# Designing an antibody against a Fur family regulator

How does an antibody grip a surface where charged arginines and polar asparagines lie among aromatic and aliphatic side chains? Covering a polar group costs it its bonds to water, so a binder must supply new partners while also fitting the surface. That is the problem posed by this site on a Fur family transcriptional regulator from Lentilactobacillus.

Target sequence: MPAAIEQATKVLKENNFKITKQRRAMIEFLVGTATHKFVEVTSIDDFMRKTFPNMSHNTIYRNISEFANLGIVERQVQGDRASVKFQCDFQHEHHHHFICSNCGKVIELKDCPLSPEITSQLAGCEVTGHLFQIYGLCPQCVNLMNN

Starting antibody Fv: VH: EVQLQQSGPELVQPGASVKISCKTSGYSSKLDDIHWVKQSHGKSLEWIGGIWTGIDLVSYKQSFKDKATLTVDKSSSTAYMELNSLTSEDSAVYYCATGEFGYWGQGTLVTVSA VL: DILLTQSPAILSVSPGERVSFSCRASQSVSDNLHWFQQRINGSPRLLIEYASTLASGIPSRFSGSGSGTDFTLTINSVESEDIADYYCQQDFDFPITFGSGTKLEIK

Co-folded model of the target and the binder:
């Protein structure tokens, strides 16, 4: 927990962002609630507005968007709903997920799905990233539906 | 030095759609929030909606949810607004803005013929 | 939606005079009230952000004050280039809203 907060703070400092009370509180909330699942942006907004009643919605959304651009959080959009998950390991690129469609629980997949067969189709391309996500119901949500 | 260049004026028929572009240049970091604003002749400014590009979140004023569609092409640093089912009430100048409204496009006049 | 009421609708002043523009919010917006200038045929231009902070490149004759619901934009010595419409804007809550504007005229 403290190491994750300090690593996110380091990323902000390295990109010339000030470590305000507001940014620190947002990081702490994300580390506490979004390390193992995607959390809706509206939930982060609700927390920040309760903690800092004078903070505008526009500023909150902009800060979340900045965290995503810096890799502090991973983004997911499903329909009109945006969610983020805290990046718990800034040094690894194995963000391949199973995502529960009901509760948002995330199971990390350690193996990269990119194969030579797939990457050979991109000859001459500069690949800057990829997204691999499996959607379904986690065991808890499957059990809830089976009673 | 941020510059926003919008596409040129549009003269369109009622019922048609129009897509306005807003290309950003001259800055190294921020298409974080792009906002669109309507100004009808002789009237005040009306926020249509915004897009936060880092999280691909779009928020609309309720009255524009079925009228406007906001998108971004990050590879070309270009934001778009599509207006559908145009009526004479949609005739206006439309602005894009970024940097917490610190930078504005030149405006795009949309005229819906009678 | 937070209503921003600007008064008066028109201000007519002589060059060199001090002028003040009023903006009243229907509920508290803290200091998330911003002021814009729009000259004829021009785009809006940010003057004051967060109630009282002068935006980059804006002449020091412009100033802003207030918090909560009552806000004031002041030009302490009006120049001919200040002929424009002036709008307040809040981004404290969605939807973002603008005031109806005050037109500054030179006598």

All structures and binding effects here are computed predictions, not measurements. H: and L: mark the antibody's heavy and light chains, each numbered sequentially, and residues without a prefix belong to the target. The starting antibody is the first running best.

1. Could H:p.Gly54Phe weaken the interaction with the target? Unlikely; it is predicted to strengthen it. This CDR-H2 position keeps its backbone hydrogen bond to Ser65 and adds one to Arg75, while the new ring lies against Asn58, Tyr61 and Arg62. The antibody shifts, with H:Asp32 trading its bond to Asn69 for a salt bridge to Arg62, so the gain may reflect the new pose as much as the ring. The substitution is kept.

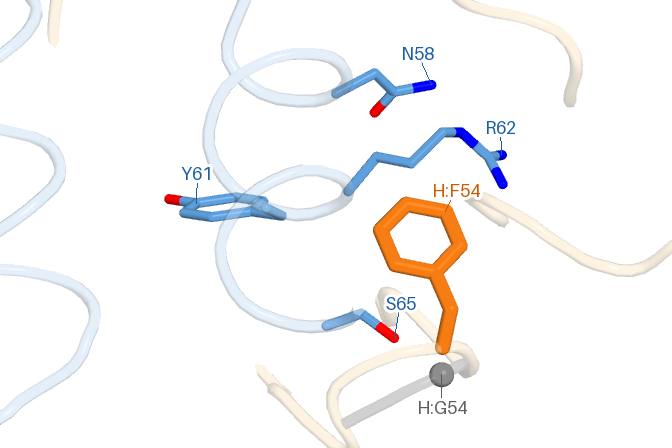
H:p.Gly54Phe near Asn58, Tyr61, Arg62 and Ser65, with the old binder laid onto the new pose, the old side chain gray, the new one orange and target residues blue. Only one of the repeated predictions is pictured each time, with dashes for its possible hydrogen bonds; a bond that most other predictions lack is treated as absent in the text.

2. Is H:p.Ile55Gln/L:p.Phe92Tyr an upgrade over the running best for binding? No, it is predicted to be a large downgrade. Beforehand, H:Ile55 rests against Val41, Tyr61 and Ser65, and L:Phe92 contacts Arg49 and Pro53. The variant cannot be placed reliably. A polar amide may suit the greasy patch around Val41 poorly, but this design does not separate the substitutions.

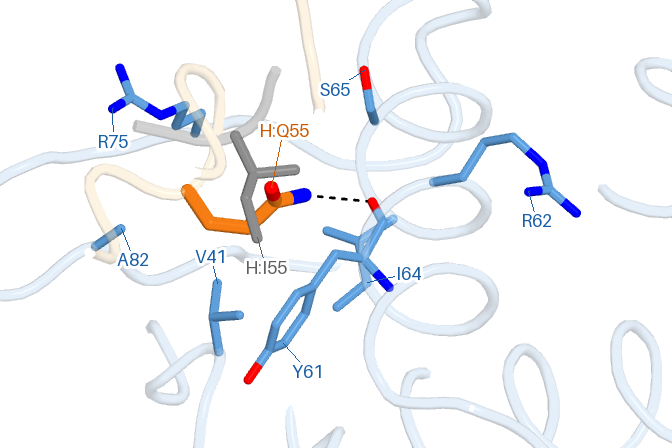
H:p.Ile55Gln, with target residues including Val41, Tyr61, Ile64 and Ser65.

3. Judge the H:p.Asp33Thr/H:p.Trp52Tyr variant: does binding drop? No, predicted binding climbs. H:Asp33 bonded to Asn58, whereas threonine leans on Arg62. H:Tyr52 preserves tryptophan's hydrogen bond to Asn58 and contact with Tyr61, and also reaches Arg62. The pose shifts, letting H:His35 bond to Asn58 and moving H:Phe54 from Tyr61 and Arg62 to Asn69. The pair may fit this helix better, and both are carried forward.

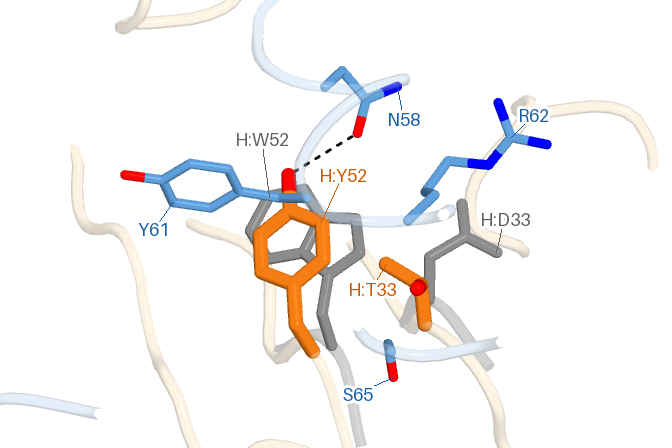
H:p.Asp33Thr/H:p.Trp52Tyr near Asn58, Tyr61, Arg62 and Ser65, with the old binder laid onto the new pose.

4. Could L:p.Phe92Tyr/L:p.Asp93Asn weaken the interaction? Unlikely; it is expected to strengthen it. In CDR-L3, tyrosine retains most of phenylalanine's packing and adds hydrogen bonds to Arg49 and the Pro53 backbone. L:Asn93 replaces a salt bridge to Arg49 with a hydrogen bond and settles against His57. The new contacts plausibly outweigh the lost charge pairing, and both substitutions stay.

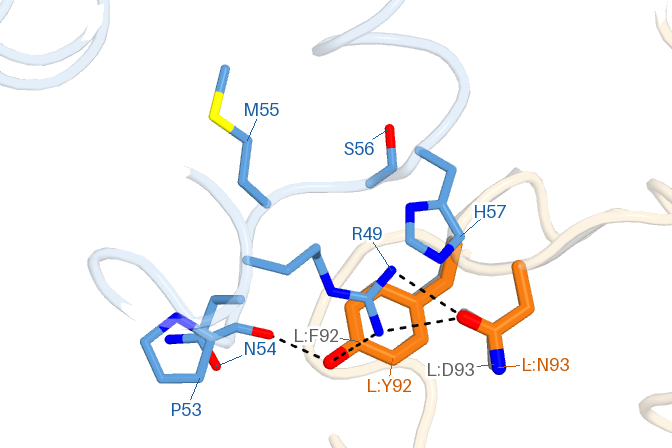
L:p.Phe92Tyr/L:p.Asp93Asn beside Arg49 and Pro53 through His57.

5. Is H:p.Tyr52Trp/L:p.Tyr92Phe an upgrade for binding? No, it is a predicted downgrade. Tryptophan touches Tyr61 and Ser65 but gives up the Asn58 bond and Arg62 contact. Phenylalanine still covers the target loop, without tyrosine's side-chain bonds to Arg49 and Pro53. This suggests that one or both hydroxyls matter, and the tyrosines remain.

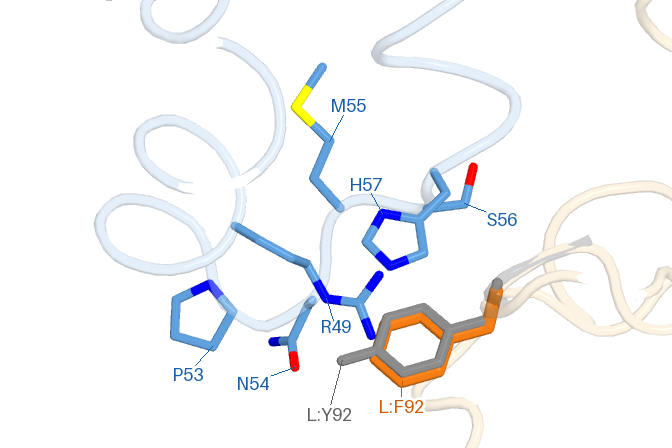
L:p.Tyr92Phe beside Arg49 and Pro53 through His57.

6. Judge H:p.Asp56Asn/L:p.Tyr50Trp: does binding drop? Yes, computed binding drops sharply. H:Asp56 forms a salt bridge with Arg75 and touches Val77, while neutral asparagine holds no lasting contact. In CDR-L2, tryptophan presses on Arg62, which tyrosine only grazed, and L:Ser30 loses its bond to Asn54. The missing salt bridge is a likely cause, though it is not tested alone.

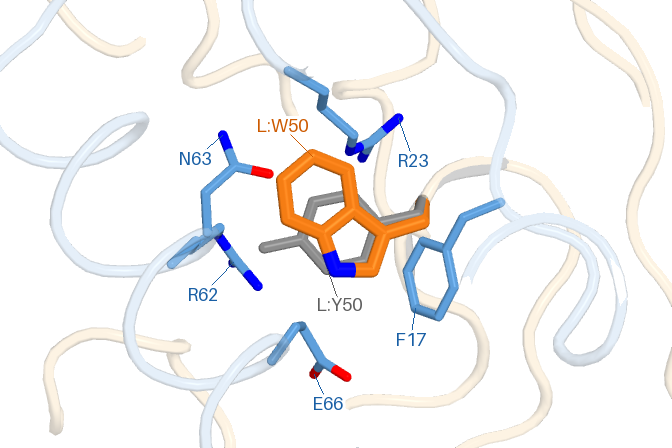
L:p.Tyr50Trp near Phe17, Arg23, Arg62, Asn63 and Glu66, with the old binder laid onto the new pose.

7. Could H:p.Phe54Val/H:p.Gly99Leu weaken the interaction? Yes, it is predicted to weaken it greatly. In the running best, H:Phe54 covers Ser65, Ala68 and Asn69, and the backbone of H:Gly99 in CDR-H3 bonds to Asn58. Leucine may crowd that close approach, but with no dependable pose for the variant, contacts cannot settle the cause.

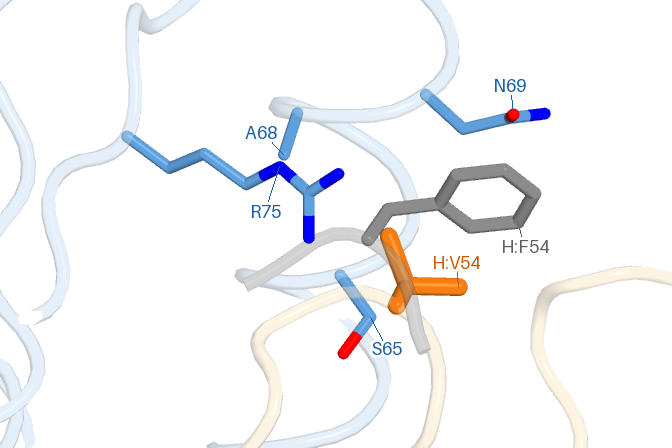
H:p.Phe54Val with Ser65, Ala68, Asn69 and Arg75.

8. Is H:p.Gly99Ala/L:p.Asn93Met an upgrade for binding? No, it is modelled as a steep downgrade. Alanine keeps the backbone bond to Asn58 and adds contact with Arg62. Methionine only brushes Arg49 and His57, both of which asparagine engaged, and L:Tyr92 loses its side-chain bond to Arg49. Disruption of the polar network around Arg49 may explain the loss.

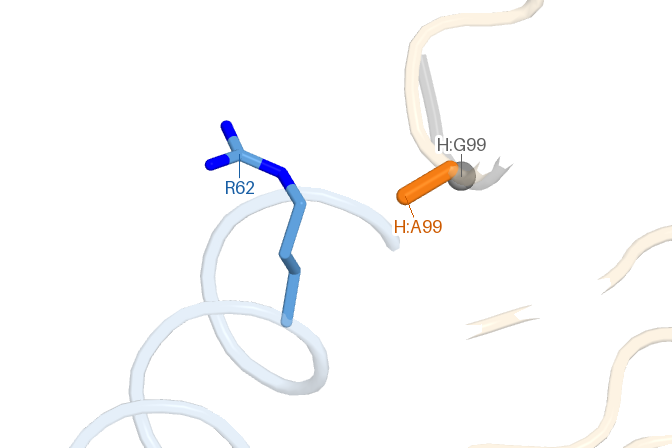
H:p.Gly99Ala beside Arg62.

9. Judge L:p.Tyr92Trp/L:p.Asn93Thr: does binding drop? Yes, it is expected to drop a long way. Tryptophan retains the bonds made by this position's backbone but loses tyrosine's side-chain bonds and its packing on Met55 and Ser56. Threonine lets go of Arg49 and scarcely reaches His57. A larger ring and a shorter polar neighbour apparently cannot reproduce the earlier fit.

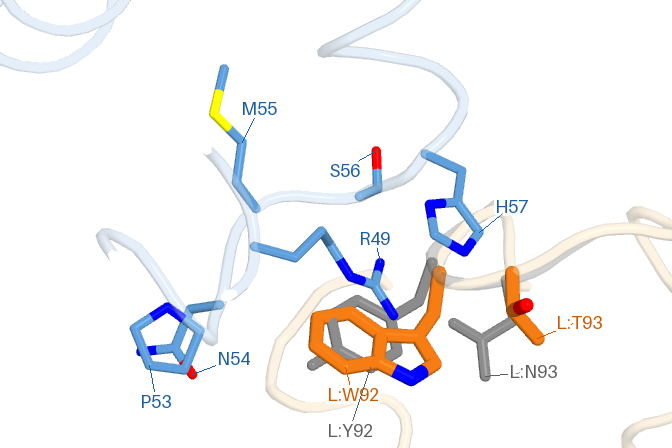
L:p.Tyr92Trp/L:p.Asn93Thr beside Arg49 and Pro53 through His57.

10. Could H:p.Phe54Gly/L:p.Ser30Gly weaken the interaction? Unlikely; the prediction is that it strengthens. H:Gly54 sheds the ring's packing but keeps the backbone bond to Ser65, while L:Gly30 in CDR-L1 loses serine's bond to Asn54 and most of that contact. Meanwhile, H:Asp32 gains hydrogen bonds to Ser65 and Asn69, perhaps because the ring no longer covers them. Both glycines are kept, suggesting that a helpful side chain can become dispensable once its neighbours change.

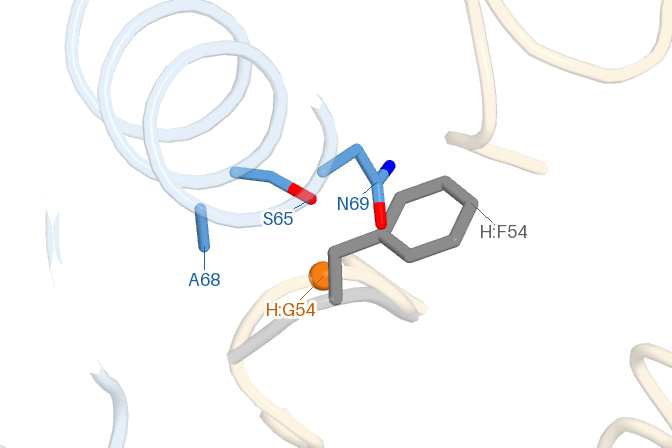
H:p.Phe54Gly beside Ser65, Ala68 and Asn69.

11. Is H:p.Gly99Asp/L:p.Phe94Val an upgrade for binding? No, it is a major predicted downgrade. Aspartate loses glycine's backbone bond to Asn58, and valine reaches only His57, where phenylalanine also covered Asn58 and Tyr61. H:His35 and L:Ile96 lose Asn58 too, and H:Thr33 leaves Arg62. The cluster around Asn58 appears to unravel.

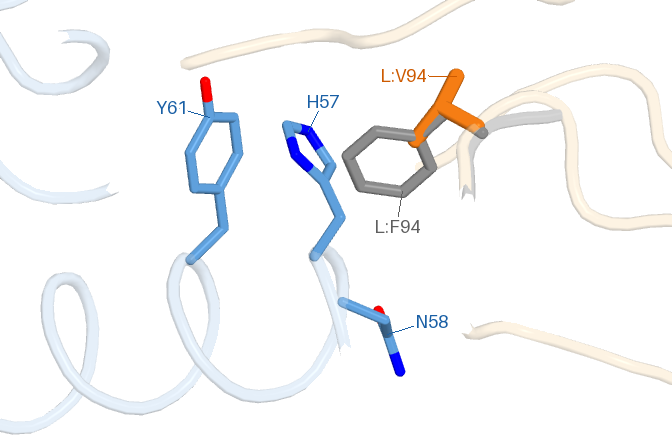
L:p.Phe94Val beside His57, Asn58 and Tyr61.

12. Judge H:p.Asp32Ser/H:p.Ile55Lys: does binding drop? Yes, predicted binding drops steeply. The substitutions remove the carboxylate that bonds to Ser65 and Asn69 and put a charge where isoleucine meets Val41, Ile64 and Ser65. Either could be costly, but no trustworthy pose emerges to show which.

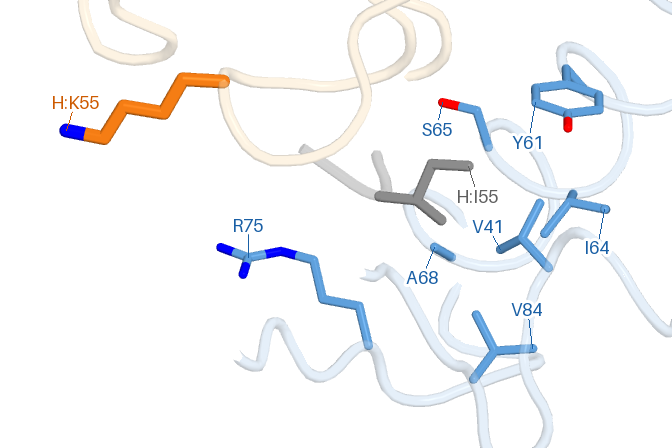
H:p.Ile55Lys near Val41, Tyr61, Ile64, Ser65 and Arg75, with the variant laid onto the earlier design's pose.

13. Could L:p.Tyr92Lys/L:p.Phe94Val weaken the interaction? Yes, a much weaker interaction is expected. Lysine still bonds to the Pro53 backbone but lacks tyrosine's side-chain contacts with Arg49 and Ser56. Valine again leaves Asn58 and Tyr61, and L:Asn93 slips off His57. New contacts from H:Asp32 to Ser65 and Glu66 seem unable to offset the loss of both rings.

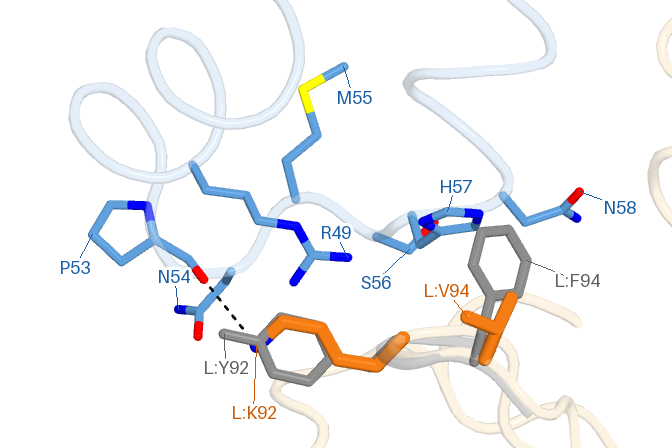
L:p.Tyr92Lys/L:p.Phe94Val beside Arg49 and Pro53 through Asn58.

14. Is H:p.Gly54Asp/L:p.Tyr92Met an upgrade for binding? No, it is computed to be a large downgrade. Aspartate adds contacts with Ser65, Ala68, Asn69 and Arg75, but H:Asp32 loses its bonds to Ser65 and Asn69, so the acids may compete. Methionine keeps this position's backbone bonds, but its side chain meets only Asn54, probably a poor exchange for tyrosine's broad coverage.

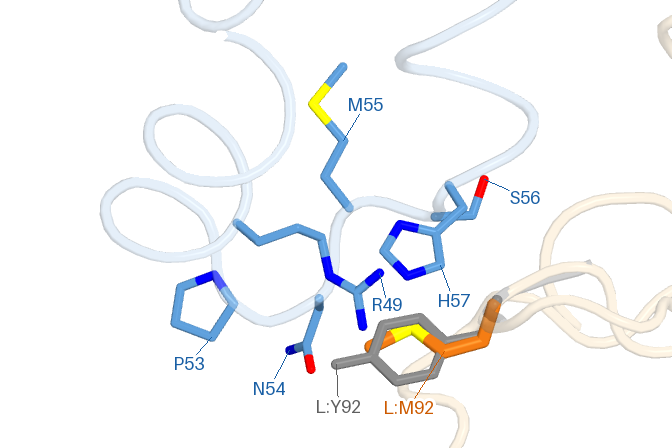
L:p.Tyr92Met beside Arg49 and Pro53 through His57.

15. Judge H:p.Asp32Val/H:p.Leu57Thr: does binding drop? Yes, modelled binding drops heavily. Valine cannot make aspartate's hydrogen bonds to Ser65 and Asn69 and finds no stable contact. Threonine keeps leucine's contact with Tyr61 but misses Ala82. Both the polar and the nonpolar loss may contribute, and the running best stands.

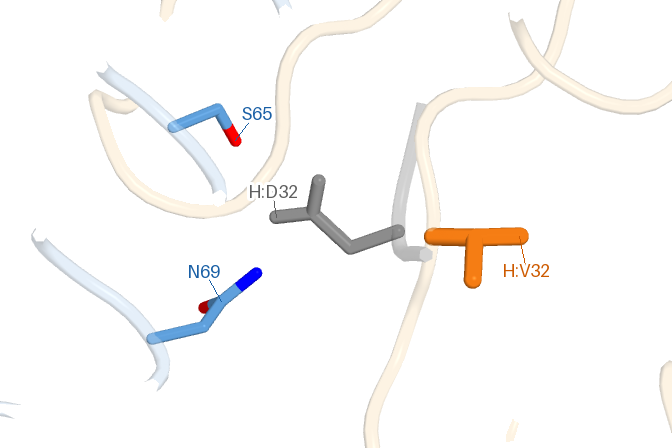
H:p.Asp32Val beside Ser65 and Asn69.

The best overall is design 10, which is predicted to bind far better than the start and has a confidently modelled interface. It carries H:p.Asp33Thr/H:p.Trp52Tyr/L:p.Ser30Gly/L:p.Phe92Tyr/L:p.Asp93Asn.

Final sequence: VH: EVQLQQSGPELVQPGASVKISCKTSGYSSKLDTIHWVKQSHGKSLEWIGGIYTGIDLVSYKQSFKDKATLTVDKSSSTAYMELNSLTSEDSAVYYCATGEFGYWGQGTLVTVSA VL: DILLTQSPAILSVSPGERVSFSCRASQSVGDNLHWFQQRINGSPRLLIEYASTLASGIPSRFSGSGSGTDFTLTINSVESEDIADYYCQQDYNFPITFGSGTKLEIK

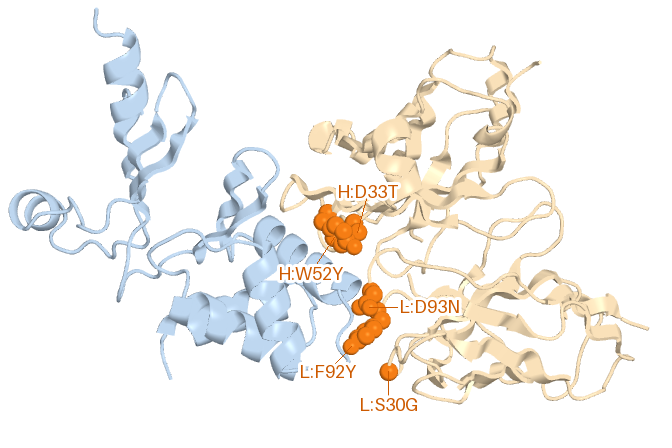
The final complex, with the target pale blue, the binder pale orange and side chains that differ from the start as orange spheres.

What does this target want from a binder? Most substitutions come in pairs, so preferences at single positions are inferences. In CDR-L3, the predictions favor L:Tyr92, a ring with a hydroxyl for Arg49 and the Pro53 to Ser56 loop, alongside an amide at L:Asn93 and an aromatic at L:Phe94 spanning His57, Asn58 and Tyr61. They favor surrounding Asn58 with hydrogen bonds from H:His35, H:Tyr52, L:Asp91 and the H:Gly99 backbone.

Elsewhere, the favored design pairs H:Asp56 with Arg75, the unvaried H:Glu100 with Arg62, and H:Asp32 with Ser65 and Asn69, where H:Gly54 seems to leave it room. Aliphatic H:Ile55 and H:Leu57 cover the patch formed by Val41, Tyr61, Ile64 and Ala82. The predictions disfavor designs that make those aliphatic residues polar, remove the acid at H:Asp32 or H:Asp56, enlarge H:Gly99, or replace the tyrosine, asparagine or phenylalanine of CDR-L3.